# Fitting a minibinder to a LuxR family regulator

This site on a LuxR family transcriptional regulator from Bacillales is chemically mixed. Hydrophobic side chains lie beside charged groups and exposed backbone, so a binder must cover the greasy surface without stranding polar atoms that would otherwise meet water.

Target sequence: MADGADQMSMTIHVGGMSRMEAIPHARPLSPREKEVALLIARGYKDEEISKALYISRRRVGEIVCTIKEKWHVRSRVEIGVMVYHLGWLVFNEVRAE

Starting 86-residue minibinder: MSEEEEEELEEGLSEETRKRMEEEGLSAMKLFVRLTGKKPVDYEELLKVMEIQIEKQVDSPAERRVMLRVIRKNAKKYLEKFYASQ

Co-folded model of the target and the binder:
Amino acid sequence: MADGADQMSMTIHVGGMSRMEAIPHARPLSPREKEVALLIARGYKDEEISKALYISRRRVGEIVCTIKEKWHVRSRVEIGVMVYHLGWLVFNEVRAE
Amino acid sequence: MSEEEEEELEEGLSEETRKRMEEEGLSAMKLFVRLTGKKPVDYEELLKVMEIQIEKQVDSPAERRVMLRVIRKNAKKYLEKFYASQ
């Protein structure tokens, strides 16, 4: 009845830096951009990011646009997907928080 | 969940906003699948990641519903097409 094709893939691997090669056309983020991307994926709003990083909300928006350009993505949801892929975010902790 | 409940949750969205949220949902789903690459994509994992990120990023329940609906409607077909072309 069940085809066991997926049973060998049950092991979860902690993603490493080599996952950057699997992202077509992605460019590296600056340290500040990485901080913003991580906070976005954790669910922080622009105001919270602004406060945490001591920058204006307008500046946060500019950084988000830059992240989108570098990663060729269109939305904050996609930024979160990218952060998950890169292994910067522990999946279950995001849901609990 | 019935179509009437989905329409009620989407009430108040402009046509432009609805289309944008649908496009964002599909784009995020397709990104997830492409990043997984040759590994089989776990449908439950895909849905869980989409739900978490949409919940974190999108405040409007109506917008969340639109995004998740389009993802659920298209994910299995997209996965089948994606792996058939491998």

All structures and outcomes here come from computational prediction, and real binding may differ.

The binder's helix 2 lays A28, L31, F32 and L35 along the target helix containing V77, V81 and Y84. Its helix 3 reaches the same stretch, with Q57 also meeting the target's I40 and R76. Each mutant is compared with the parent sequence, meaning the best design so far. Swaps always refer to binder residues.

## E45R, K56H and V58Y

With these swaps, the predicted verdict for binding is impairment. R45 only grazes the target, H56 keeps the lysine's contacts with target G43 and K45, and Y58 leans more fully on target V77. However, binder F32 loses target V81 and Y84, which may outweigh the gains. No single swap can be blamed.

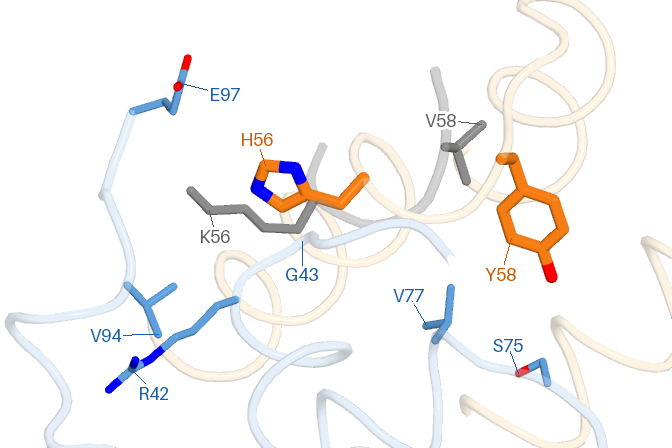
K56H and V58Y near target G43 and V77, with old side chains gray, new ones orange and target residues blue. These views use one predicted model apiece and draw its polar contacts as dashes; only those that persist from model to model count as bonds in the text.

## A28V, Q57N and D59H

This mutant seems, in the model, to bind about as strongly as the parent sequence. V28 stays against target V77. N57 gains a hydrogen bond to target R76 but covers less hydrophobic surface, while H59 touches target K45 without the old salt bridge. Gains and losses may cancel.

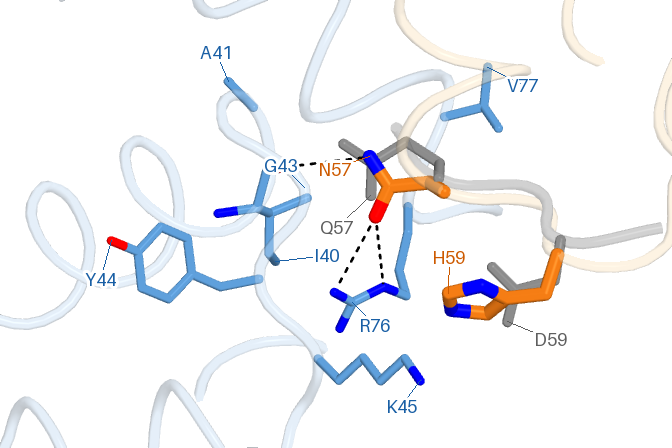
Q57N and D59H with target I40, K45, R76 and V77.

## Q57E

Our calculations indicate that Q57E disfavors complex formation. Glutamate forms a salt bridge with target R76 but cannot donate glutamine's hydrogen bond to the backbone of target I40. The ion pair probably fails to repay that loss and the cost of stripping water from a charge beside target V77.

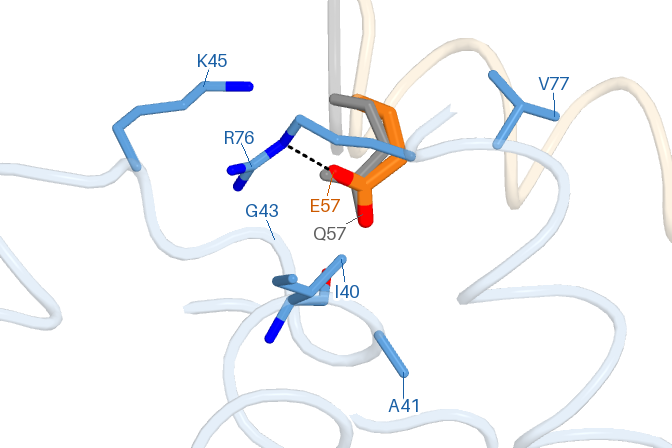
Q57E among target I40, R76 and V77.

## L31R, V49M and Q57V

This trio is likely a large setback for predicted binding. The model finds no reliable placement for the mutant. In the parent sequence, L31 rests on target E78, V81 and M82, a largely nonpolar seat that could suit arginine poorly, though either other swap may contribute.

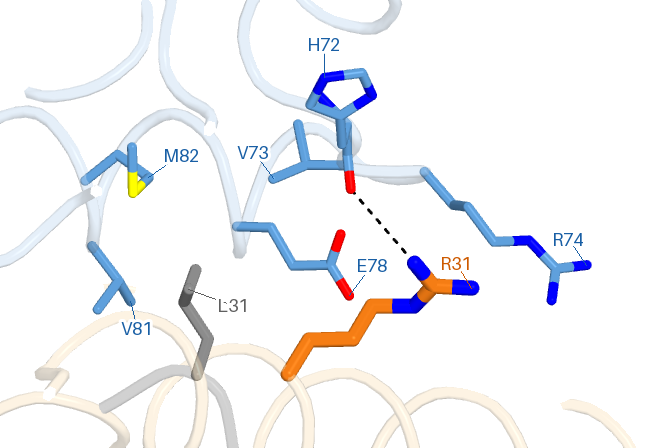
L31R near target E78, V81 and M82.

## Q57I

What Q57I does to predicted binding is improve it. Isoleucine gives up the hydrogen bond to target I40 but still lies against target R76 and V77. A compact hydrocarbon plausibly suits the valine and the arginine's aliphatic stem, with no polar group to desolvate. This mutant becomes the parent sequence.

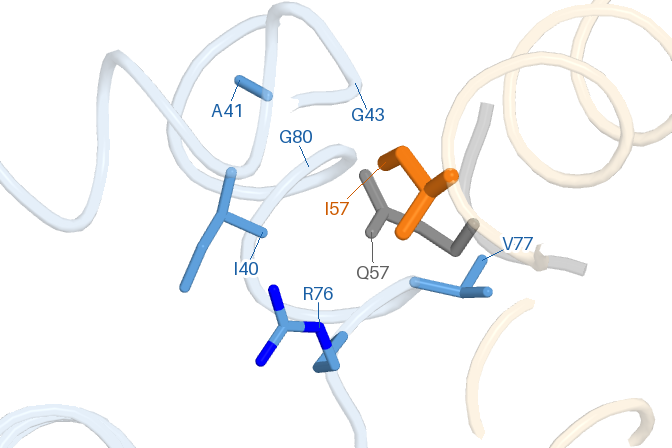
Q57I beside target I40, R76 and V77.

## I54L

If I54L is introduced, the expected result is severely impaired binding. Both side chains touch target V77, yet the binder shifts its position on the target. The retained contact does not explain the loss. Perhaps moving the side chain's branch point disturbs the fit, since isomers need not be interchangeable.

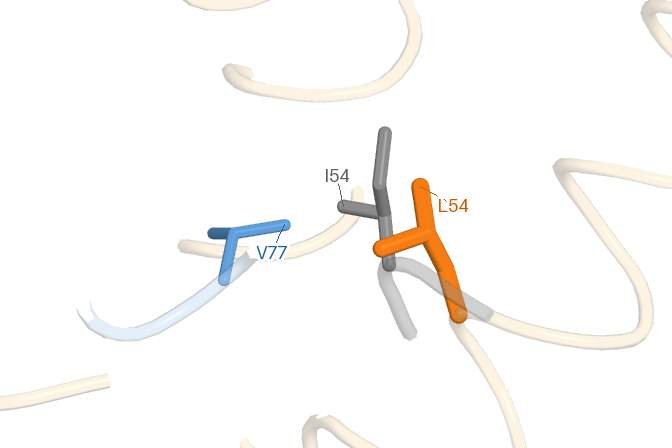
I54L beside target V77, with the old binder superimposed on the new pose.

## Q53F

The Q53F mutant is predicted to bind about as strongly as the parent sequence. Glutamine only brushes the target here, whereas the ring settles against target G80, V81 and Y84. Meanwhile, binder S27 loses its hydrogen bond to target R74 and binder M67 leaves target V77, possibly offsetting the gain.

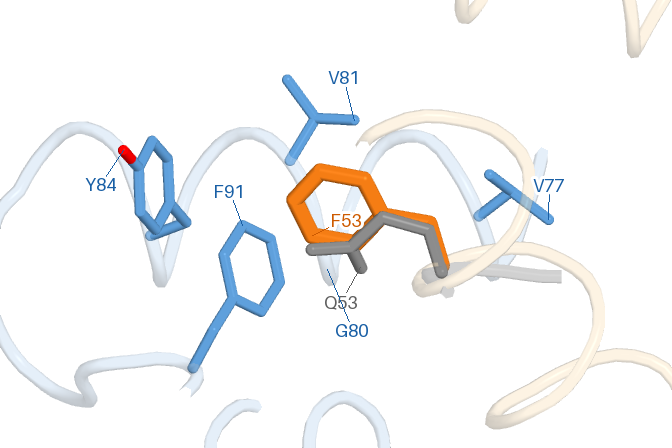
Q53F facing target G80, V81 and Y84.

## E7R

Our calculations find E7R neutral toward complex formation. Neither side chain makes a lasting target contact from this position in binder helix 1, which probably explains why reversing the charge matters so little.

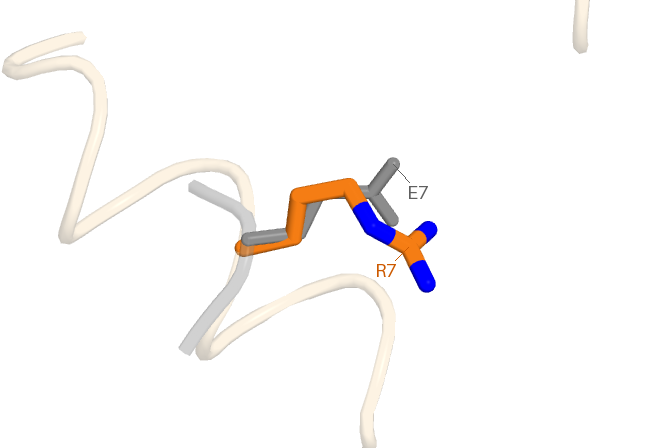
E7R, with no target residue close enough to draw.

## S27N, L35S and V49W

These swaps are likely a major setback, going by the prediction. No dependable complex emerges. In the parent sequence, S27 hydrogen-bonds to target R74 and E78, L35 covers target I23 and H85, and V49 meets target F91. Altered hydrogen bonding, lost hydrophobic cover or crowding by tryptophan could each be responsible.

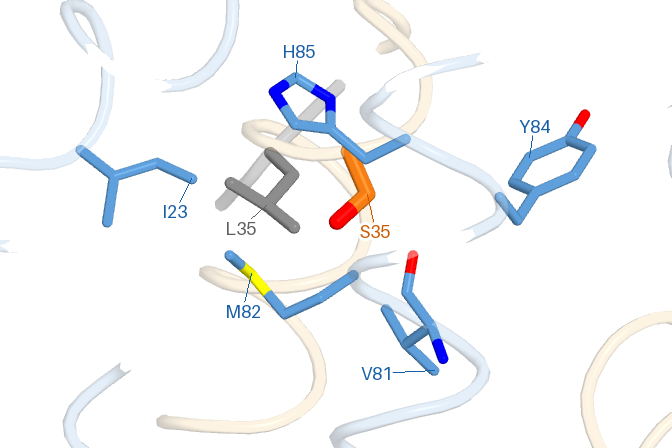
L35S near target I23 and H85, with the mutant superimposed on the earlier design's pose.

## F32V

F32V sharply reduces predicted binding. Phenylalanine spans target V81 and Y84, while valine scarcely reaches V81. The binder shifts, bringing its L46 and V49 against target Y84 but pulling its A28 off target V77. The ring's reach appears to matter, since keeping the position hydrophobic is not enough.

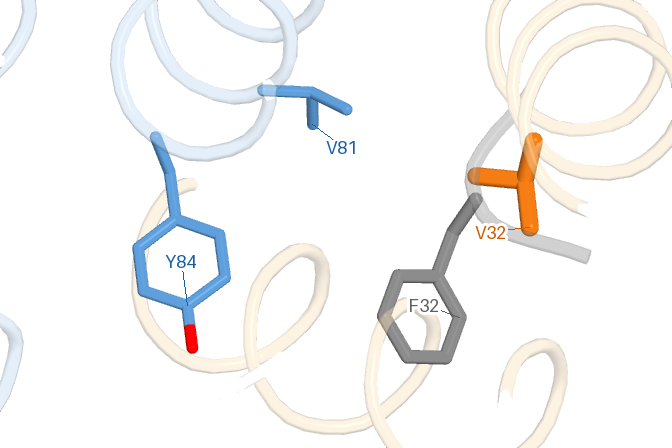
F32V opposite target V81 and Y84.

## A28M

With A28M, the computed verdict for binding is impairment. Methionine keeps target V77 and adds contact and a backbone hydrogen bond with target E78. But the binder moves, and its E24, S27 and F32 each lose a partner. Alanine fits here and valine was tolerated in a combination, so methionine may simply be too long.

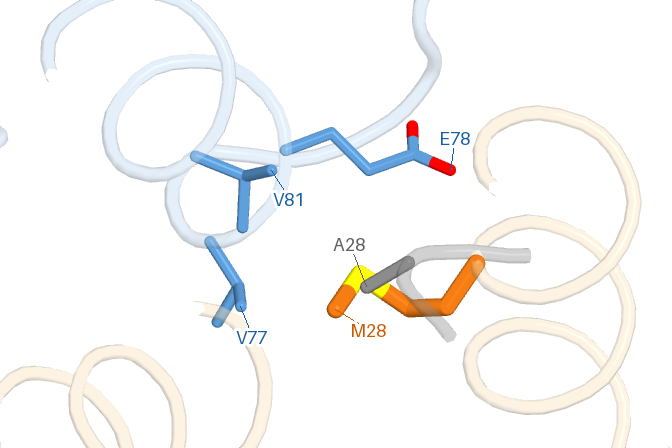
A28M with target V77, E78 and V81.

## I52Y, Q53I and E55N

This mutant appears to bind more strongly than the parent sequence in the model. Y52 keeps the contact with target F91, now as an aromatic pair, and I53 covers target G80, V81 and Y84. Position 55 has no stable target partner before or after.

Better hydrophobic cover is a plausible cause, especially as glycine leaves room for a neighbor to approach closely. Yet phenylalanine at 53 reached the same residues without benefit, so credit stays with the group. All three swaps join Q57I in the parent sequence.

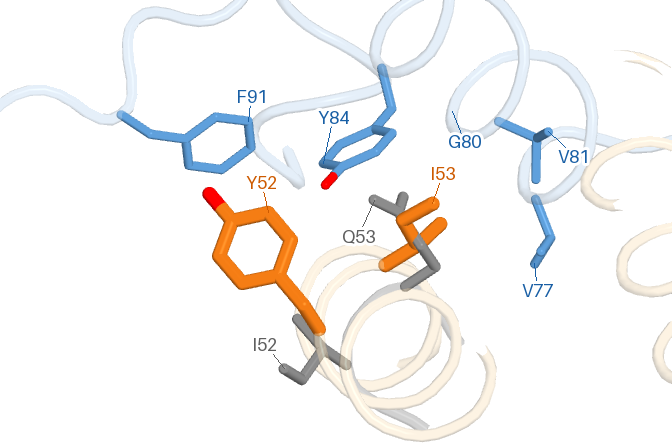
Q53I and I52Y against target G80, V81, Y84 and F91.

## F32G

Our calculations indicate that F32G disfavors the complex. The ring's contacts with target V81 and Y84 vanish, and a backbone hydrogen bond to target H85 apparently cannot replace them. Why glycine does less harm than valine is unclear, though no shift of the binder accompanies it.

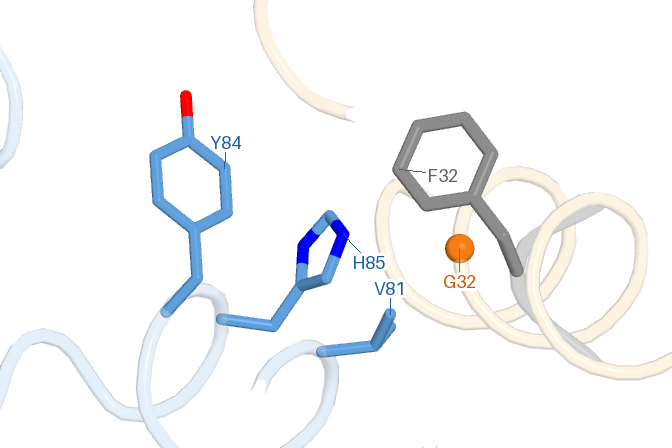
F32G near target V81, Y84 and H85.

## E24P, Y52N and I57S

Together these are likely a severe setback for modelled binding. P24 nearly loses target S75, and N52 trades target F91 for a hydrogen bond to the backbone of target R42. S57 gives up isoleucine's hold on target A41, R76 and V77, and the binder shifts. Lost hydrophobic cover could be responsible, as could proline straining helix 2.

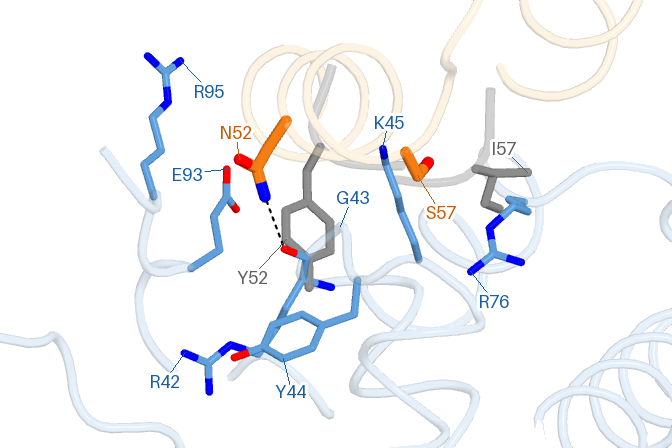
I57S and Y52N near target R42, G43, K45 and R76, with the old binder superimposed on the new pose.

## K56F, I57T and D59R

These swaps do essentially nothing to predicted binding. F56 leaves target R42 for V94 and forms a backbone hydrogen bond with target G43. T57 loses target R76 and V77 but hydrogen-bonds to the backbone of target A41. R59 exchanges a salt bridge to target K45 for one to target E48. The new network may compensate for the missing isoleucine, though threonine alone is untested.

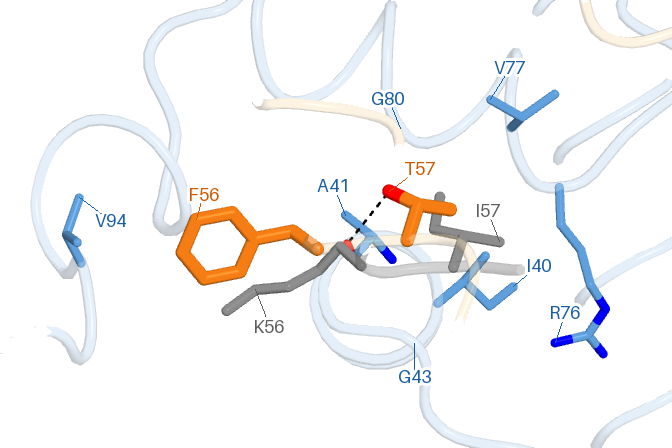
I57T and K56F with target A41, G43, R76, V77 and V94.

## V49A

If V49A is introduced, no change in binding is expected. Alanine touches target F91 where valine touched target Y84. Binder F32 also loses that tyrosine, but binder Y52 picks it up, suggesting that neighbors can make up for a smaller side chain here.

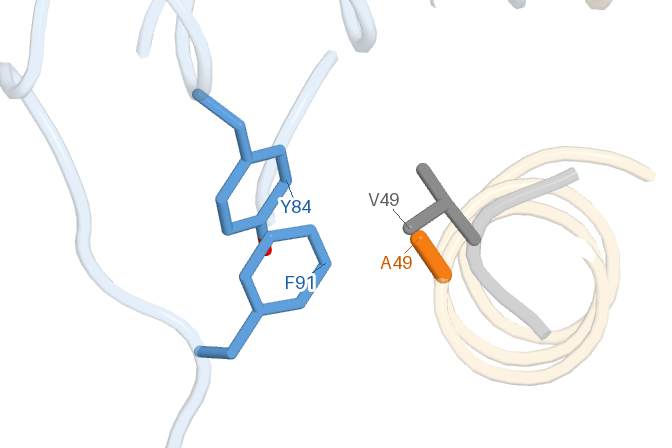
V49A near target Y84 and F91.

## I57M

The I57M mutant is predicted to bind less strongly than the parent sequence. Methionine retains target A41, R76 and V77 and adds I40 and G80, so the contacts alone do not explain the decline. One possibility is that immobilizing a flexible chain costs more than seating the stiffer isoleucine.

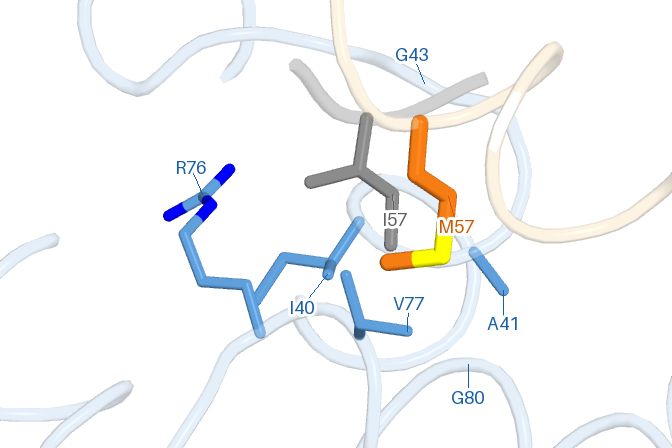
I57M among target I40, A41, R76, V77 and G80.

## F32K

Our calculations indicate that F32K strongly disfavors complex formation. The mutant has no trustworthy bound arrangement to inspect. Lysine presumably offers a charge where target V81 and Y84 had a broad nonpolar ring, and like valine and glycine it cannot reproduce that shape.

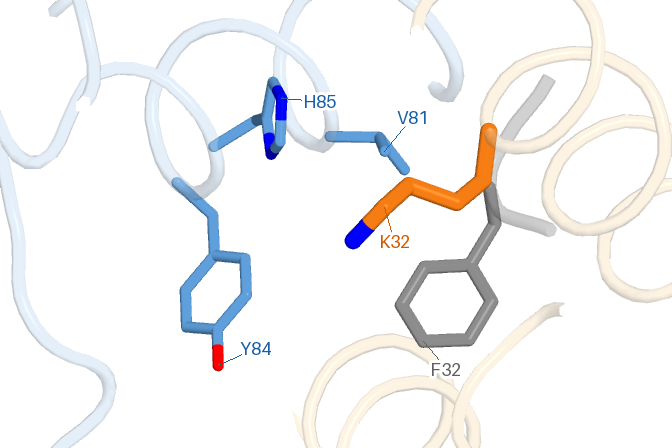
F32K near target V81, Y84 and H85.

## I57N

I57N is likely a large setback for predicted affinity. Asparagine hydrogen-bonds to the backbone of target I40 and touches target R76, but loses target A41 and V77. Binder A28 also leaves that valine. Asparagine was tolerated earlier, but with companion swaps and against glutamine. Against isoleucine, its hydrogen bond seems a poor return for the lost cover.

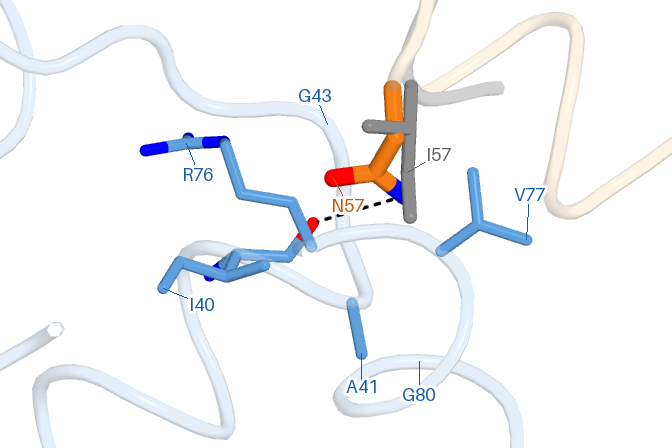
I57N with target I40, A41, R76 and V77.

## What this target wants from a binder

The best design carries I52Y, Q53I, E55N and Q57I. It is predicted to bind far better than the starting design, with a confidently modelled interface.

Final sequence: MSEEEEEELEEGLSEETRKRMEEEGLSAMKLFVRLTGKKPVDYEELLKVMEYIINKIVDSPAERRVMLRVIRKNAKKYLEKFYASQ

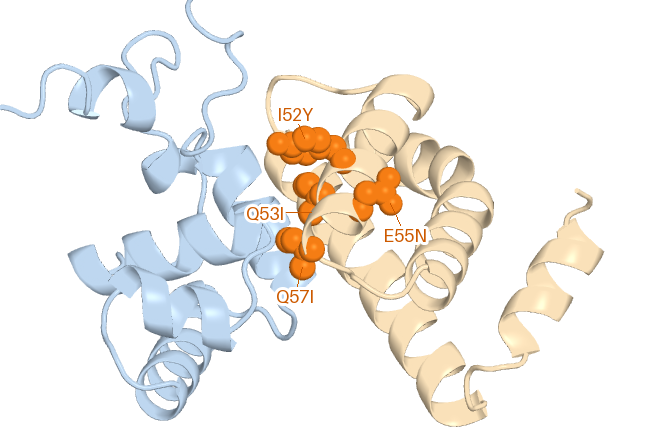
The final complex, with the target pale blue, the binder pale orange and side chains that differ from the start as orange spheres.

The predictions favor well-shaped hydrophobic cover along target V77, G80, V81 and Y84. On binder helix 2, that means phenylalanine at 32 and a small residue at 28. Leucines at 31 and 35 and the hydrogen bond from S27 to target E78 complete this face, though they were changed only in combinations.

On binder helix 3, the predictions favor isoleucine at 57, against target A41, R76 and V77, and isoleucine over leucine at 54. They also support I53 over target G80 and Y52 beside target F91, as part of a group with N55. Binder position 49 tolerates alanine, and the edge can accommodate different salt bridges, with D59 pairing with target K45 in the final design.

The changes to avoid are removing the ring at 32, putting a long side chain at 28, and placing glutamate, methionine or a lone asparagine swap at 57. In these models, an extra contact often brings no benefit when it comes with a buried charge or displaces the binder's existing fit.